# A nanobody against the strand and helix surface of an FAD-dependent monooxygenase

A helical aspartate stands out at the binding site of this target, an FAD-dependent monooxygenase from Actinomycetes. In the starting model, side chains from CDR1 and CDR3 of a nanobody converged on it, while CDR2 ran along a nearby target strand. All structures and effects described here were computed, and none was measured.

Target sequence: MHAVVVGGGIGGLGAAAGLHRVGWTVTVLEQATEFGDVGAGISLWPNALRCLDELGVDLGAHLAPQHEGGFQDRRGRRVTRYDAAAFARIHGRPLGAIHRRDLIDALRAAVPADSLRTNAEVTEVREDGLVRFTGGELRA

Starting nanobody: QVQLVESGGGLVQVGGSLRLSCVVSGSVPNFYKMGWYRQAPGKRREMVADIFRGGVTEYAGSVKGRFTISRDNAKKTSYLQMNNVKPEDTGVYYCRLSARNEYWGQGTQVTVSS

The two are predicted to dock like this:
């Protein structure tokens, strides 16, 4: 079975990695010239970390436990305080902090390089299995 | 050891047809895809066509509608049917097999003449 994934962000690469893990071949079409860009840090919740573990995605030294944080209302008042120790007691582990670029790189490593296309904007998708994109086309 | 051997290259007139073959020797169980790449003098090697394990094919925009990739699993052979060839199709054509490792053939020359 083959899947065409439109978009090479975290969601698209995650889907591609999952499909590949269960024996599908995949093509990821990203319109940008490269996957991801330098971005802010991301807080990964325990369920996301479990999903990454199930996908076989190793974040390695790039993942650090998040020790502090909180949520604020629209007036800037702290609504909740992130207590890493209490959170870990409830959920089994703390929030994990990682740079967006490092997460993208780890997800890309879980997808065969031959499945990834940049500069590939989808222009036509047909029910007969034709997918046309900048620079090429796929047929079922 | 795994080897890929291309054949079928040669001289072909503009608008003509040529069929390239790539035979895989050795064992590569559960390969991911096979494909054809080409390199014109002074240019980078570029993808021409791929066929995935499940039979889905992919083509470069420059050859869509003119070239067809196919595979014969019993003969462990990939084919590239080149129709309505153009001068820009001139180059060395390489067979590629992608699995846990990547394997390349030695290449076969295709020359399109007027």
């Amino acid at each position: 079975m083959h899947a065409v994934v439109v978009g090479g962000g975290i969601g698209g690469l995650g889907a591609a990695a999952g499909l590949h893990r269960v024996g599908w071949t995949v093509t990821v079409l990203e319109q940008a010239t490269e996957f991801g860009d330098v971005g802010a840090g991301i807080s990964l919740w325990p369920n996301a970390l479990r999903c990454l573990d199930e996908l076989g995605v190793d974040l390695g030294a790039h993942l650090a436990p998040q020790h502090e944080g909180g949520f604020q209302d629209r007036r800037g008042r702290r609504v909740t305080r992130y207590d890493a120790a209490a959170f870990a007691r409830i959920h089994g582990r703390p929030l994990g902090a990682i740079h967006r670029r490092d997460l993208i790189d780890a997800l890309r490593a879980a997808v065969p390089a031959d499945s990834l296309r940049t500069n590939a904007e989808v222009t036509e998708v047909r029910e007969d299995g034709l997918v046309r994109f900048t620079g090429g086309e796929l047929r079922a | 050891q795994v080897q890929l051997v291309e054949s079928g290259g040669g001289l072909v007139q503009v608008g003509g047809s040529l069929r390239l073959s790539c035979v895989v020797s050795g064992s590569v169980p559960n390969f991911y895809k096979m494909g054809w790449y080409r390199q014109a003098p002074g240019k980078r090697r570029e993808m021409v066509a791929d066929i995935f394990r499940g039979g889905v094919t992919e083509y470069a925009g420059s050859v869509k509608g003119r070239f067809t990739i196919s595979r014969d699993n019993a003969k462990k052979t990939s084919y590239l049917q080149m129709n309505n060839v153009k001068p820009e199709d001139t180059g060395v054509y390489y067979c590629r097999l992608s699995a846990r490792n990547e394997y390349w053939g030695q290449g076969t020359q295709v020359t399109v003449s007027s």

Residues are numbered sequentially along each chain, not by an antibody scheme. Each candidate was built on, and compared with, the best design at that point, called the working design.

## The CDR2 strand and the CDR1 tyrosine

Model output for Y59A indicated greatly impaired binding. Binder Y59, in CDR2, had formed a backbone hydrogen bond with target E137 and rested against target R139. Alanine can keep the backbone bond, so the missing ring may have been the cause, but the candidate could not be placed reliably on the target.

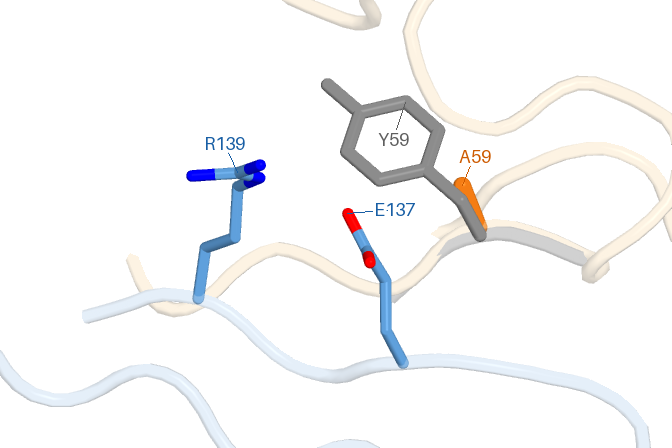
Y59A overlaid on the earlier pose, with the old side chain in gray, the new one in orange and target E137 and R139 in blue. Throughout, dashed lines are the polar contacts of just the one model drawn; the text goes by what most predictions agree on, which may be fewer bonds.

With Y32H+T57A, predicted affinity fell steeply. Binder Y32, in CDR1, had lain against target T25 and P112, hydrogen bonding to S115 and the V26 backbone. Binder T57 had paired its backbone with that of target R139. No dependable pose emerged, and this candidate could not separate the two substitutions.

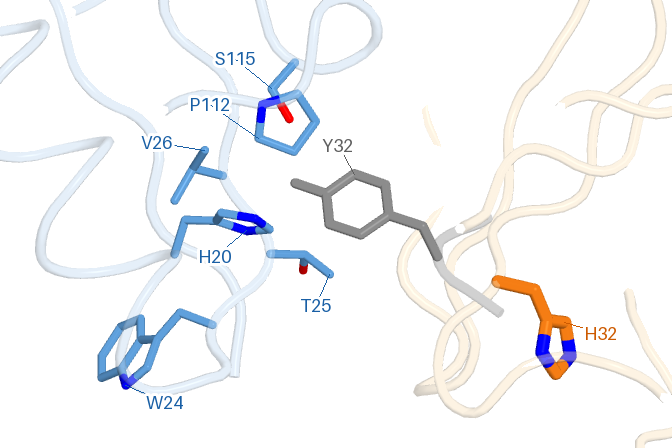
Y32H overlaid on the earlier pose, near target T25, V26, P112 and S115.

Grafting V56I+Y59L onto the working design greatly loosened its modelled grip. Binder V56 had touched target H2, and Y59 had met target E137 and R139. Both replacements were hydrophobic, which hinted that shape mattered too, although their contacts remained unresolved.

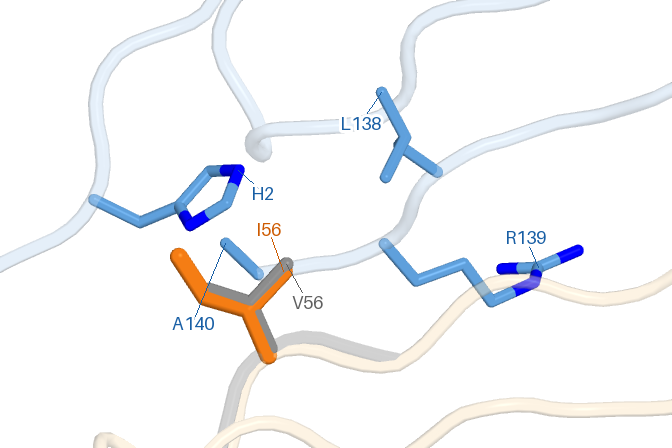
V56I overlaid on the earlier pose, near target H2, L138, R139 and A140.

Given F52Y, the model expected much diminished binding. The ring of binder F52, in CDR2, had sat against target H2 and T25. An added hydroxyl may have lacked room or a hydrogen-bond partner there, though no trustworthy pose was available to check this.

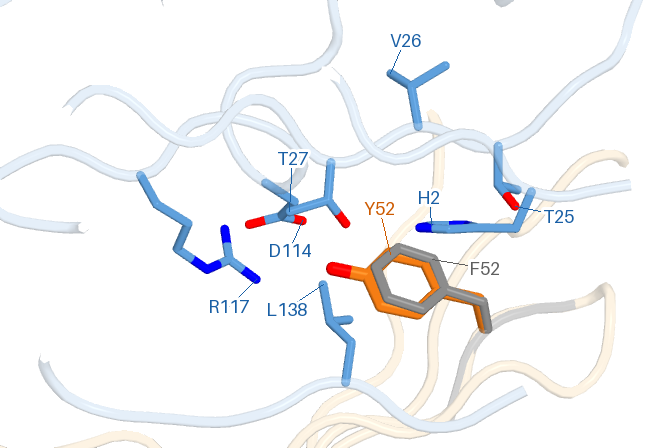
F52Y overlaid on the earlier pose, near target H2, T25, T27 and R117.

For Y32H alone, the output was severely impaired predicted binding, with an uncertain pose. The shorter histidine probably could not reach target V26 and S115 as the tyrosine had. This substitution sufficed to account for the earlier loss with T57A, whose own effect stayed unknown.

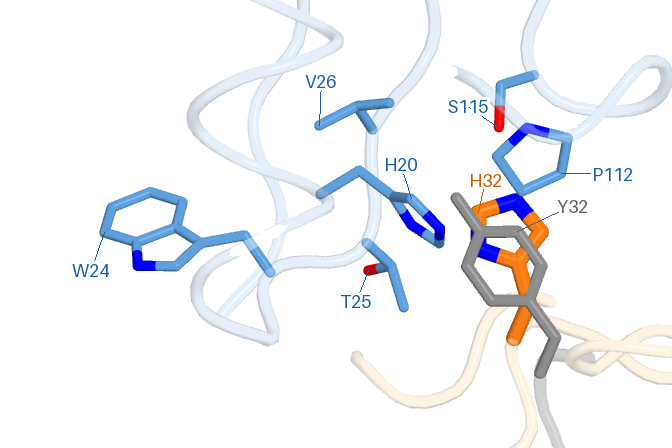
Y32H among target H20, T25, V26, P112 and S115.

With V56I alone, computed affinity dropped sharply. Isoleucine adds just one carbon to the valine that had touched target H2. Crowding was a plausible cause, but the model settled on no arrangement that could show it.

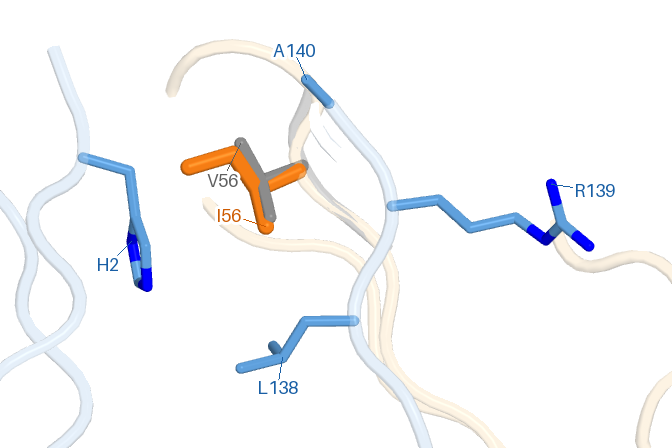
V56I superimposed on the earlier pose, beside target H2, L138 and A140.

Adding Y32H+V56D to the working design greatly weakened its predicted hold and left its placement unclear. Aspartate put a charge where valine had met target H2. Because Y32H was already damaging alone, the cost of that charge could not be judged.

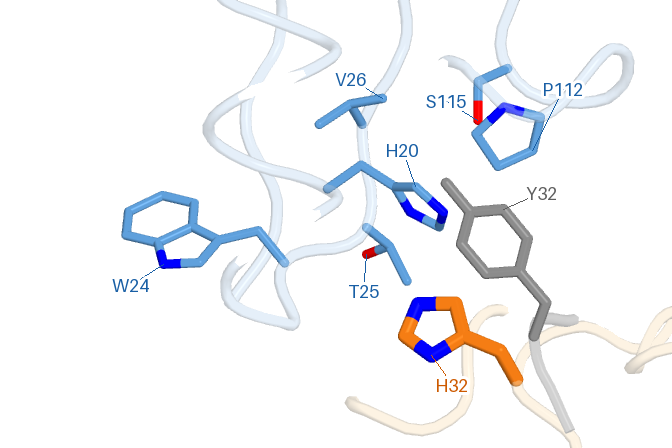
Y32H superimposed on the earlier pose, beside target T25, V26, P112 and S115.

Given Y32W, binding was expected to be far weaker. Tryptophan offers ample aromatic surface for target T25 and P112, but it is bulkier than tyrosine and has no hydroxyl. No reliable pose was found, though the losses with both replacement rings suggested that aromatic character was not enough. The starting nanobody remained the working design.

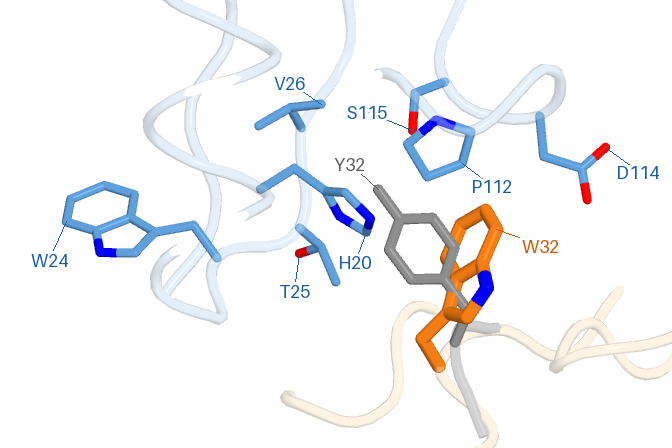
Y32W overlaid on the earlier pose, near target T25, V26, P112, D114 and S115.

## The CDR2 side chain facing target L138

Model output for E58I indicated greatly improved binding. Binder E58 had formed a salt bridge with target R117 and touched L138. Isoleucine gave up the bridge and nestled against target F133 and L138, while binder V56 gained contacts with target L138 and A140. A nonpolar side chain probably suited this patch better than a carboxylate, which is costly to strip of water. The candidate became the working design.

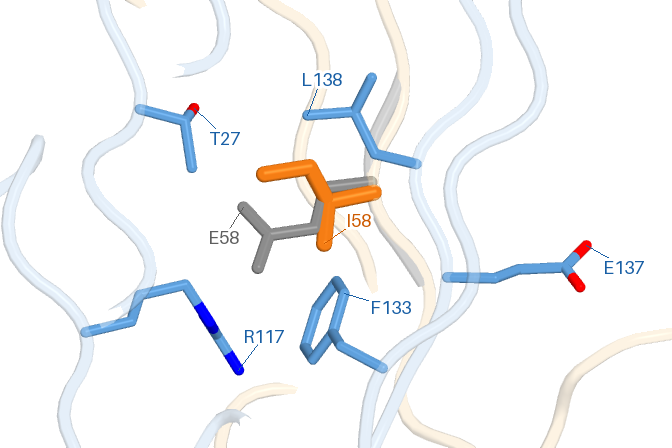
E58I beside target R117, F133 and L138.

With Y32N+I58T, predicted affinity fell a long way. Asparagine removed the ring that had covered target T25 and P112, and threonine put a smaller, more polar group where isoleucine had met target F133 and L138. Either could have been responsible, and the new contacts could not be established.

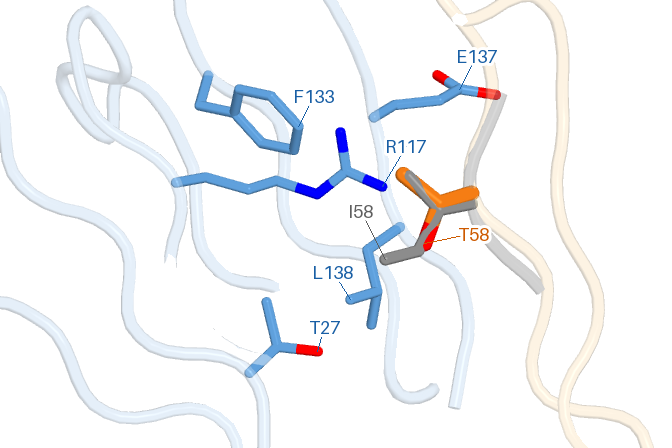
I58T beside target R117, F133 and L138.

Grafting Y32H+I58M onto the working design loosened its computed grip substantially. Binder H32 still touched target T25 and P112, but traded the hydrogen bonds to V26 and S115 for one to D114. Binder M58 kept target F133 and L138 and also reached R117. Elsewhere, binder F52 lost target T25, and binder R96 gained packing against target D114. The decline matched earlier results for Y32H, so methionine could not be assessed separately.

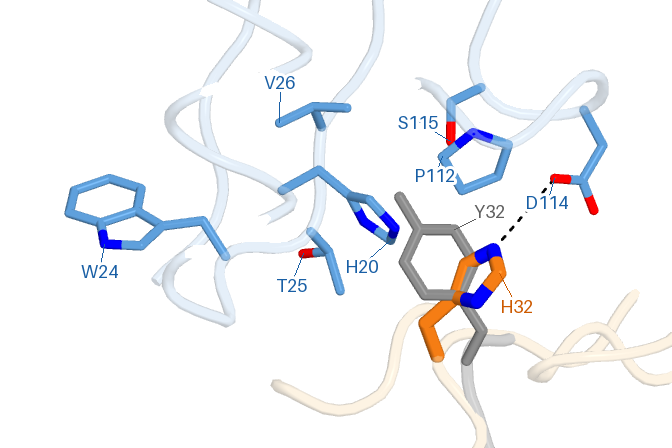
Y32H near target T25, V26, P112, D114 and S115.

## CDR1 and CDR2 in and around the contact surface

Given F31I, the model expected essentially unaltered binding. Neither phenylalanine nor isoleucine at this CDR1 position made lasting contact with the target, which fitted the neutral result. The working design was kept as it was.

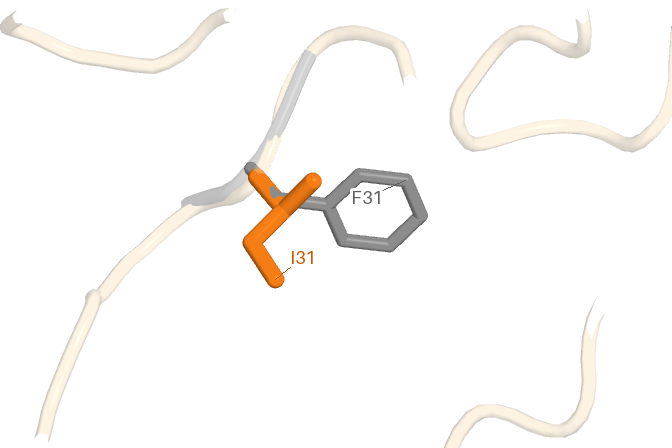
F31I, with no target residue near enough to be drawn.

For F31I+Y59A, the model returned improved binding. Binder I31 made no persistent contact, and A59 preserved the backbone hydrogen bond to target E137. Since F31I alone was neutral, the gain pointed to Y59A or to the pair, although the contacts did not explain it. By this stage Y59 no longer leaned on target R139, which may be why removing its ring was no longer costly. Both substitutions were carried forward.

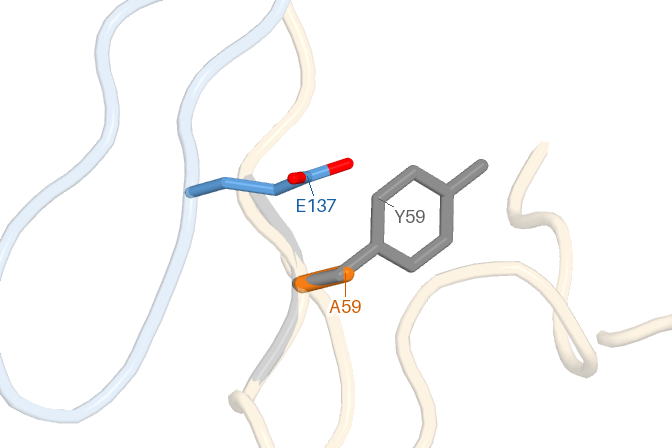
Y59A beside target E137.

With V56Q, modelled affinity fell heavily. Glutamine retained valine's contacts with target H2 and A140 but lost L138, and a salt bridge between binder K33 and target D114 disappeared. Together with V56I, this suggested a niche fitted to a compact nonpolar side chain. Valine was retained.

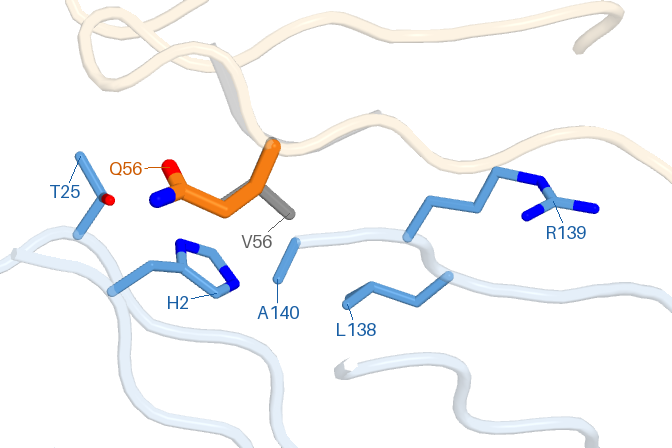
V56Q among target H2, L138 and A140.

Introducing Y32H into this working design greatly slackened its predicted grip. Histidine touched only target T25, losing P112 and the hydrogen bonds to V26 and S115. The gains made elsewhere had apparently not relieved the dependence on tyrosine, and the substitution was dropped.

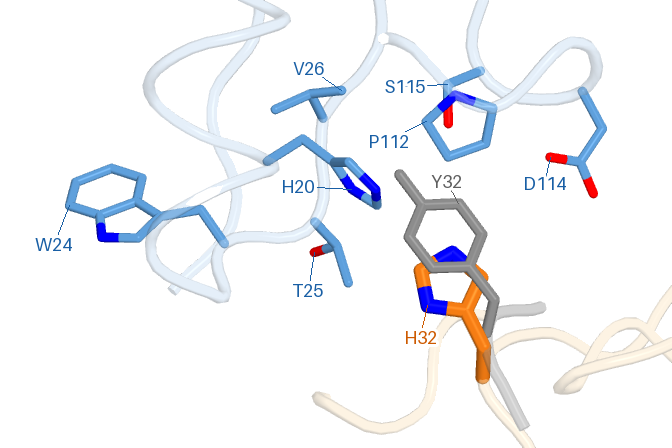
Y32H beside target T25, V26, P112 and S115.

## The assembled interface

The best design carried F31I+E58I+Y59A. It was predicted to bind far better than the starting nanobody, with moderate confidence in the modelled interface.

Final nanobody: QVQLVESGGGLVQVGGSLRLSCVVSGSVPNIYKMGWYRQAPGKRREMVADIFRGGVTIAAGSVKGRFTISRDNAKKTSYLQMNNVKPEDTGVYYCRLSARNEYWGQGTQVTVSS

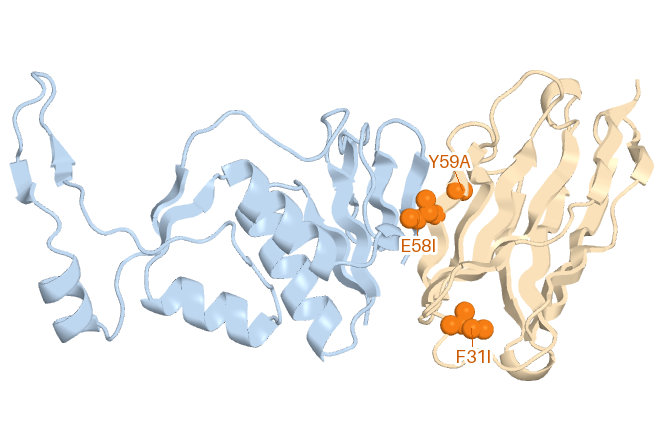
The final complex, with the target in pale blue, the binder in pale orange and the side chains changed by F31I+E58I+Y59A as orange spheres.

The predictions favored a binder that paired its backbone with the target, through binder positions 57, 59 and 61 opposite target R139, E137 and G135. Beside this pairing they favored closely fitted nonpolar side chains: F52 on target H2 and T25, V56 on H2, L138 and A140, and I58 on L138. In the final model I58 also lay against target R117 rather than F133, while binder D50 supplied a salt bridge to that arginine. Binder K33, R96 and S98 gave target D114 charged and polar partners, although these positions were never varied.

At binder position 32, the predictions favored tyrosine, which combined ring packing with hydrogen bonds to target V26 and S115. They argued against other rings there, a hydroxyl on F52, larger side chains at 56 and glutamate at 58. Alanine at 59 was favored only in the design that also carried I58 and I31.